How does a protein grip a helical surface that offers little grease and plenty of charge? This site mixes acidic side chains with arginines, small polar residues and glycines, and each of its polar groups already has water for a partner. A binder must repay the cost of displacing that water.

The target is a WXG100 family type VII secretion target from Nocardia, possibly one domain of the protein: MVDRVEVDPDQLERASVVTQELSDSVQGVGDRLRSRLEGLEDESNGQPWGDDTFGSKFVNGEDNNGYGTSKPNLLDGVDGISGTFNSFAVGQRDAVNELRSMDEQF

The binder is a nanobody, numbered sequentially along its chain rather than by an antibody scheme, and it starts as: QVQLVESGGALVQPGGSLRLSCAASGFTVSRYNMRWYRQAPGKEREWVAGMQSYRGSTSYEDSVKGRFTISRDDARNTVYLQMNSLKPEDTAVYYCNVWVFGRYWGQGTQVTVSS

Nothing here has been measured; every structure and every effect on binding is a prediction. Each mutant is compared with the parent sequence, the best design up to that point.

Is R35K harmful or helpful? Neither, the prediction says. In the binder's CDR1, R35 packs on target Q27 and forms a salt bridge with D31, close to the like charge of target R34. Lysine keeps the packing and the awkward neighbor but pairs with target D79 instead. Trading one acidic partner for another seems to come out even, and the parent sequence stays.

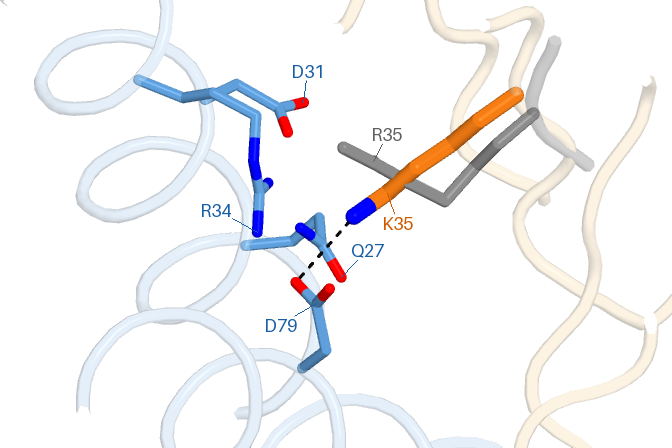
R35K near target Q27, D31, R34 and D79, with the old side chain gray, the new one orange and target residues blue, as in all the close-ups. Here and below, any dashes link polar atoms that lie close in one sampled model; only those that persist from model to model count as bonds in the text.

Does Q52E/Y54K/S59G improve predicted binding, or is it a liability? It is a large liability. In the parent's CDR2, Q52 rests on target D24, Y54 rests on Q20, and S59 hydrogen-bonds to D31. The mutant has no reliable docked structure. Losing an aromatic ring and a hydroxyl could both matter, but we cannot divide the blame among the changes.

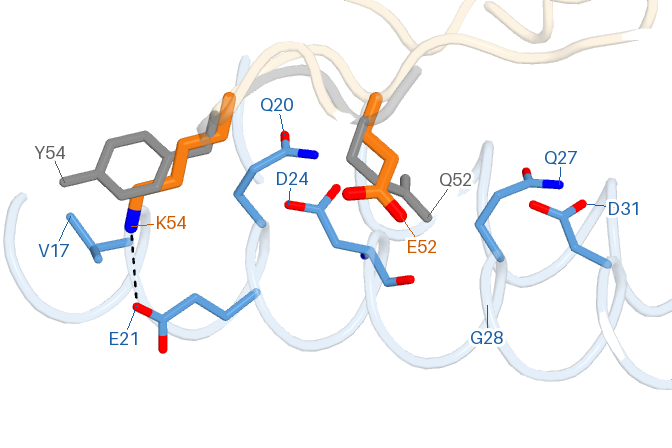
Q52E and Y54K with target Q20, E21, D24 and Q27.

How does predicted binding shift, if at all, with V100P? It shifts downward. V100, in CDR3, only grazes target S87, so there is little direct contact to lose, yet the mutant cannot be placed with confidence. Proline restricts the backbone and removes its amide hydrogen, which may disturb the loop that presents binder W99 and F101.

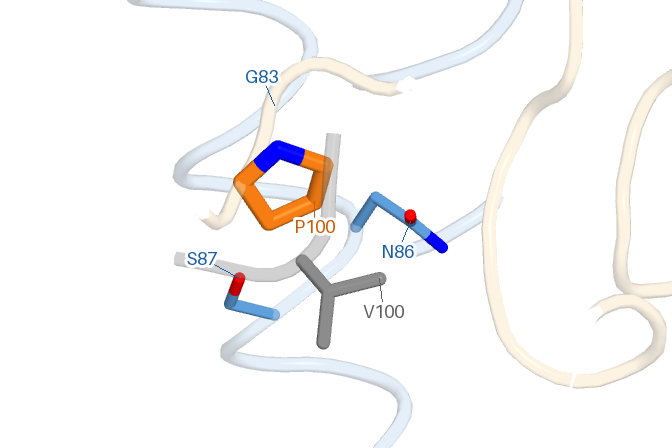
V100P with target G83, N86 and S87.

R35E/S53D: good idea or bad idea? Bad idea; predicted binding drops sharply. The changes replace the binder's salt bridge to target D31, and a serine that hydrogen-bonds to Q20 and N86, with carboxylates. No dependable complex emerges. Repulsion is a plausible cause, since position 35 lies within reach of target D31 and D79, though neither change is tested alone.

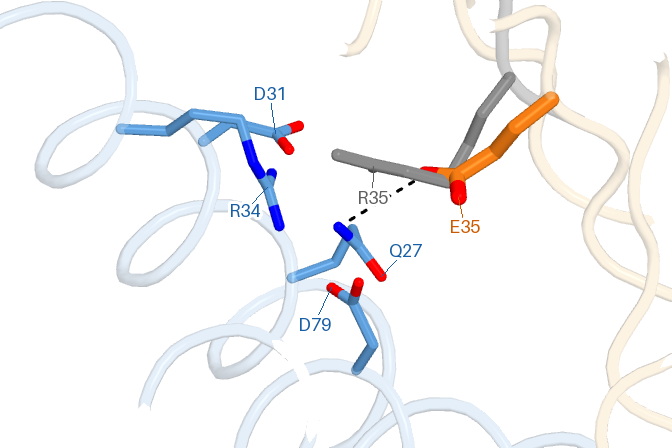
R35E with target Q27, D31, R34 and D79.

Would you call R35Y/Q52R/R103Y beneficial, detrimental or neutral? Detrimental, as computed. The parent's R35 pairs with target D31, and its CDR3 residue R103 with D76 and D79. Tyrosines cannot form those salt bridges, while the new arginine replaces a glutamine lying on target D24. With no trustworthy structure for the mutant, we cannot tell which change hurts.

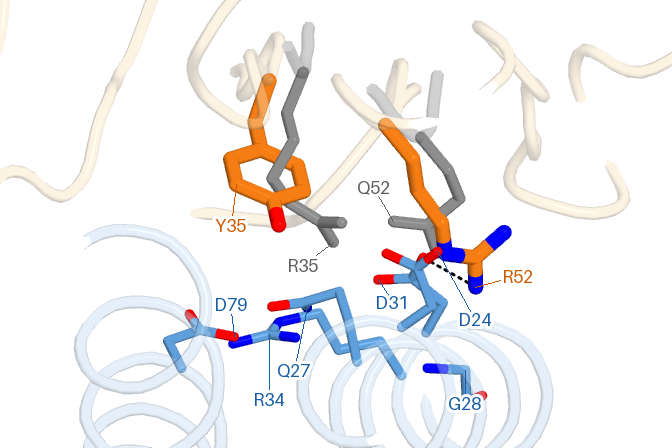
R35Y and Q52R with target D24, Q27, D31, R34 and D79.

Is Q52E by itself harmful or helpful? Apparently neither, in the model. Glutamate packs on target D24 as glutamine does, now bringing like charges together. Meanwhile binder N33 gains packing and a hydrogen bond with target Q27, which may offset the repulsion. So this change alone does not reproduce the loss seen with Q52E/Y54K/S59G. The parent sequence is kept.

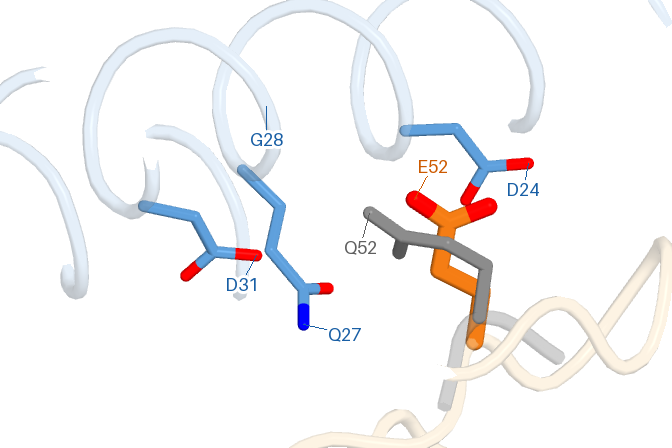
Q52E with target D24, Q27, G28 and D31.

Does S53D/F101E improve binding, or is it a liability? It is a predicted liability. In the parent, S53 hydrogen-bonds to target Q20 and N86, and F101 lies against S87. The mutant yields no convincing arrangement. Both changes add negative charge against an acidic target, and carboxylates are costly to strip of water, so either could be responsible.

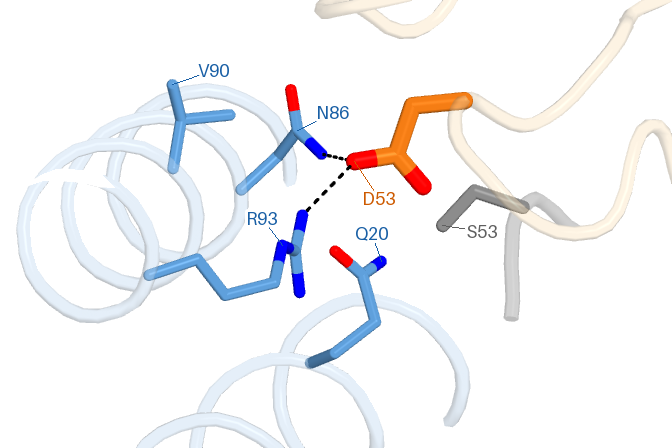
S53D with target Q20, N86, V90 and R93.

Which way, if any, does R31Y/Y32L/W99N move the expected binding? Downward. The parent's R31 pairs with target D94 and packs on V90, Y32 covers S87 and V90, and W99 lies over D79, G80 and G83. Glycines leave a helix face open for a broad ring, which asparagine cannot imitate. That is one possible cost among several, as the mutant's placement is too uncertain to inspect.

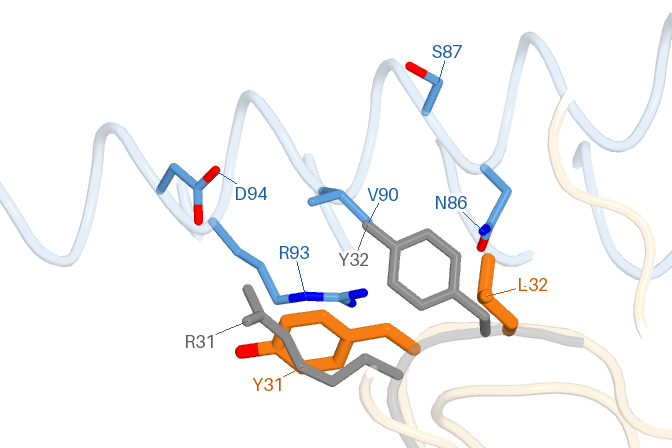
R31Y and Y32L with target N86, S87, V90 and D94.

Is Y32F/R35Y/S53P a good idea or a bad one? Neither, really; predicted binding holds steady. F32 packs on target S87 and V90 without needing the hydroxyl. Y35 gives up the salt bridge to D31 but hydrogen-bonds to Q27 and packs on Q27 and D79. P53 loses the hydrogen bonds to Q20 and N86, barely reaching either residue.

Other contacts rearrange too: binder N33 switches its hydrogen bond from target S23 to S82, and framework Y37 gains one to D76. Gains and losses seem to balance, so the starting design remains the parent sequence.

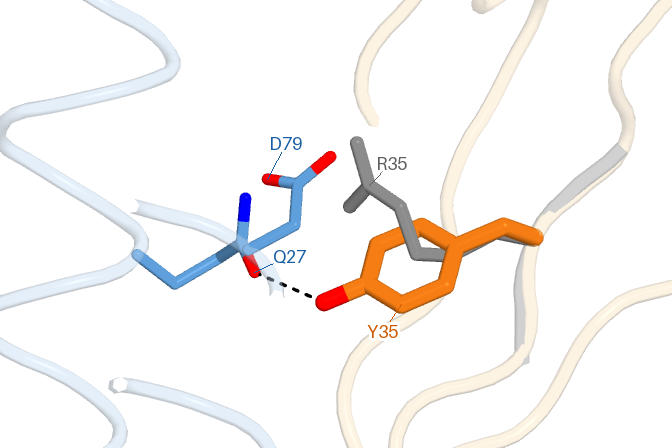
R35Y with target Q27 and D79, the old binder laid onto the new pose.

Which label fits N33H/Y54L: beneficial, detrimental or neutral? Beneficial, by prediction. In CDR1, histidine keeps asparagine's hydrogen bond to target S23, still bonds to and packs on N86, and adds packing on D24. In CDR2, leucine keeps the contact with Q20 and also reaches R93. Binder R35 loses its packing on Q27 but escapes the like charge of R34.

A ring that both packs and hydrogen-bonds plausibly suits this polar patch, although the credit belongs to the pair. This mutant becomes the parent sequence.

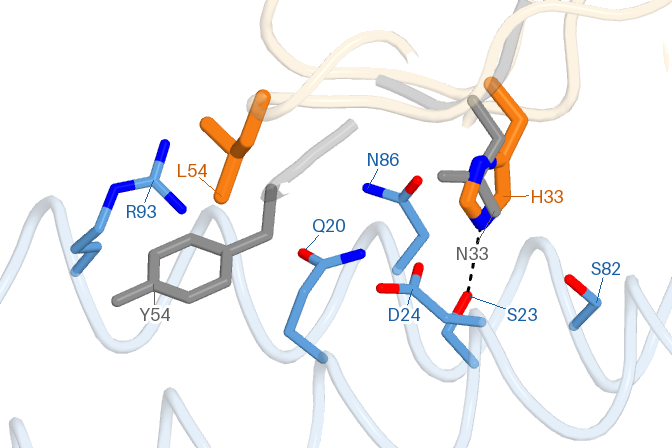
N33H and Y54L with target Q20, S23, D24, N86 and R93.

Is R103M harmful or helpful? Harmful, according to the model. The salt bridges to target D76 and D79 disappear, methionine finds no lasting contact, and binder W99 picks up packing on T84. A greasy side chain may be poorly suited beside these acids, but one substitution cannot show that the positive charge itself is required.

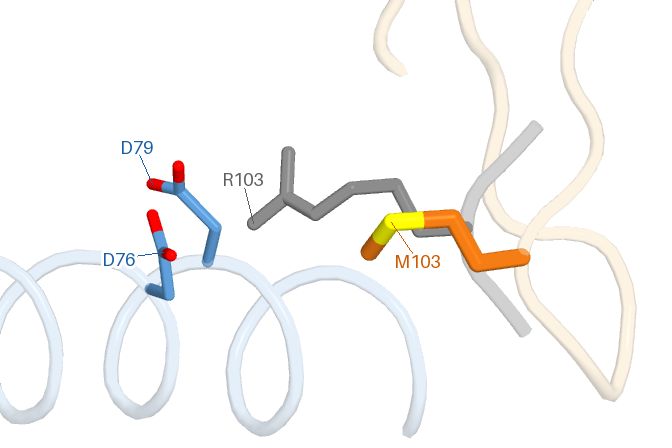
R103M with target D76 and D79.

Does Y32F/S53Y/R55H improve predicted binding, or is it a liability? It is a severe liability, with no credible docked structure. In this parent, Y32 packs on target V90, S53 bonds to Q20 and N86, and R55 has no steady partner. Since F32 has been tolerated in another combination, crowding by tyrosine at 53 is a reasonable suspicion, though unproven.

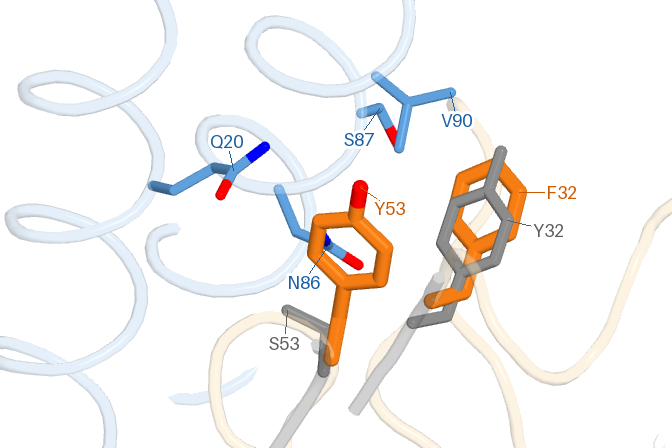
Y32F and S53Y with target Q20, N86, S87 and V90.

Can you tell how binding shifts with R35K/Q52R/V100I? It is predicted to shift upward. K35 keeps the hydrogen bond to target Q27 and the salt bridge to D79 that R35 makes in this parent, though it sits near R34. R52 gives up glutamine's bond to the D24 backbone and only brushes D24, Q27, G28 and D31. I100, like valine, just grazes S87, while binder F101 gains packing on T84.

Extra positive charge near target D24 and D31 may help, but these contacts do not clearly explain the gain. All three changes are carried forward.

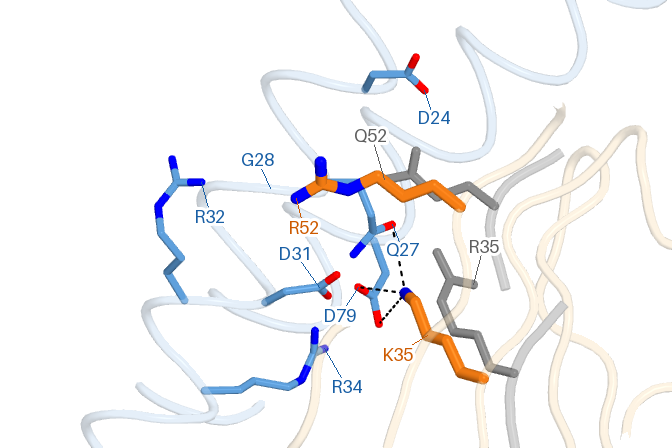
R35K and Q52R with target D24, Q27, G28, D31, R34 and D79.

S53V: good idea or bad idea? Good idea; computed affinity rises. Serine's hydrogen bonds to target Q20 and N86 give way to packing on Q20 and a backbone hydrogen bond to D24. Binder H33 and R52 settle onto D24, and H33 gains a backbone bond to N86, while Y32 loses its packing on S87 and F101 on T84.

Here a single change earns the credit. A compact, branched side chain seems to seat the neighboring loops better than the hydroxyl does, and V53 joins the parent sequence.

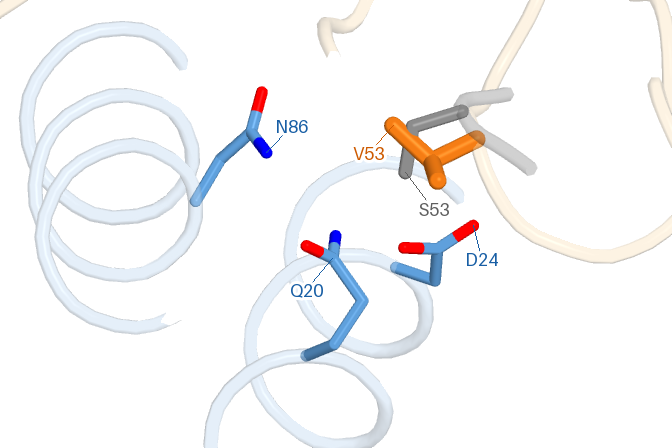
S53V with target Q20, D24 and N86.

Is R52E/R103H beneficial, detrimental or neutral? Detrimental, in the prediction. By now binder R52 lies along target D24, Q27 and G28 and forms a salt bridge with D31. Glutamate keeps only the contact with D24, a like charge, and binder L54, S59 and Y60 also lose contacts. H103 retains packing and a hydrogen bond at D79 but no salt bridges.

Glutamate at 52 is neutral when it replaces glutamine, so any cost here probably reflects the loss of what arginine provides. The change at 103 may contribute too.

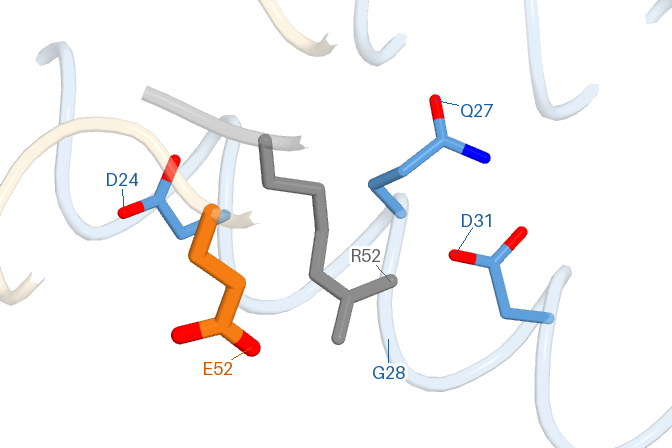
R52E with target D24, Q27, G28 and D31.

Is R103E harmful or helpful? Neither, as modelled. The salt bridges to target D76 and D79 vanish and glutamate makes no stable contact, yet the mutant keeps pace with the parent sequence, which stays. Perhaps these bridges are worth little more than the water they displace. The contacts do not explain why methionine fares worse, although it is tested in an earlier parent.

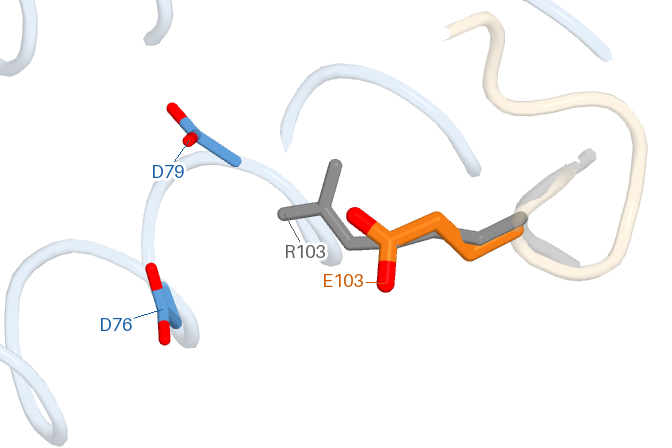
R103E with target D76 and D79.

Does H33P/R52Q/R103S improve binding, or is it a liability? It is predicted to be a major liability. P33 still packs on target Q27 and N86 but loses histidine's hydrogen bonds to S23 and N86 and its packing on D24. Q52 bonds to the D24 backbone but lacks the salt bridge to D31, and S103 holds nothing. Binder V53 and L54 also lose contacts with D24.

Because position 103 can shed its salt bridges harmlessly, the likelier cause is the weakened cluster around binder positions 33 and 52.

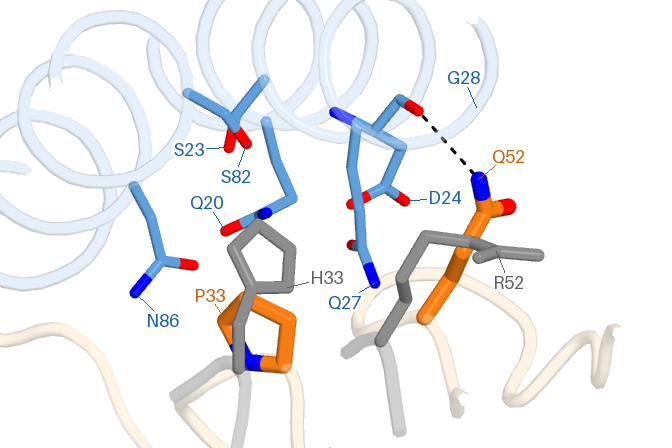
H33P and R52Q with target S23, D24, Q27, G28 and N86.

How does predicted binding shift, if at all, with W99Y/F101N/R103S? It hardly shifts. Y99 covers target G80 and G83 as tryptophan does. N101 loses the packing on S87 and F88, and S103 loses the bridges to D76 and D79. Binder I100 gains a backbone bond to S87, while H33 loses its backbone bond to N86 and K35 its bridge to D79. This suggests that CDR3 has some latitude, at least with a ring kept at 99. The parent sequence stands.

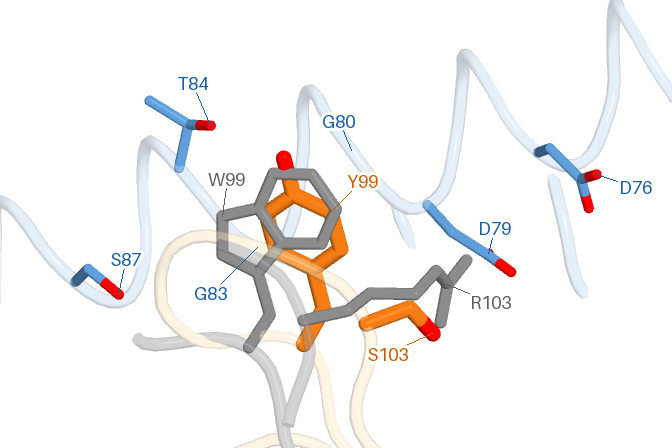
W99Y and R103S with target D76, D79, G80, G83 and S87.

The best design overall carries N33H/R35K/Q52R/S53V/Y54L/V100I. It is predicted to bind far better than the starting design, with moderate confidence in the modelled interface.

Its sequence is: QVQLVESGGALVQPGGSLRLSCAASGFTVSRYHMKWYRQAPGKEREWVAGMRVLRGSTSYEDSVKGRFTISRDDARNTVYLQMNSLKPEDTAVYYCNVWIFGRYWGQGTQVTVSS

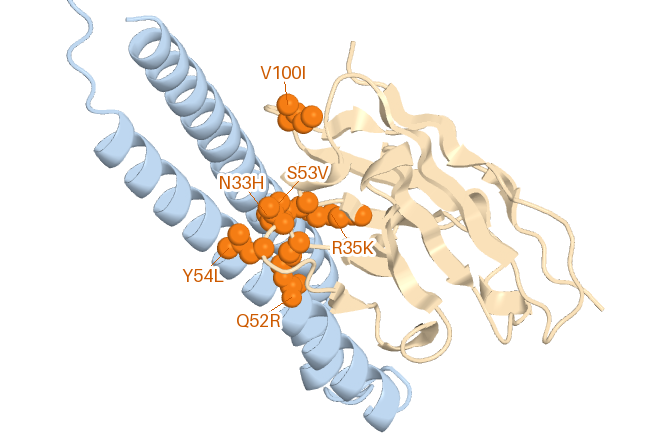
The whole final complex, with the target pale blue, the binder pale orange and the side chains that differ from the start as orange spheres.

So what does this target want? The predictions favor a close fit of CDR1 and CDR2 around target Q20, S23, D24, Q27, D31 and N86. That means a side chain at binder position 33 that both packs and hydrogen-bonds, such as histidine, an arginine at 52 reaching D31, a compact valine at 53, and leucine at 54 against Q20, E21 and D24. Only valine's benefit is isolated. Position 35 favors a hydrogen-bond donor for target Q27, with lysine also pairing with D79.

Around that center, the favored design keeps binder R31 against target D94, a ring at 32 on V90, and a ring at 99 over G80 and G83, with framework Y37 and W47 adding contacts. Binder F101 and R103 touch the target but appear replaceable.

The predictions disfavor proline at 100 and methionine at 103. With less certainty, since these changes come in groups, they also disfavor proline at 33, glutamate at 35, aspartate or tyrosine at 53, and giving up arginine at 52 once its neighbors have settled around it.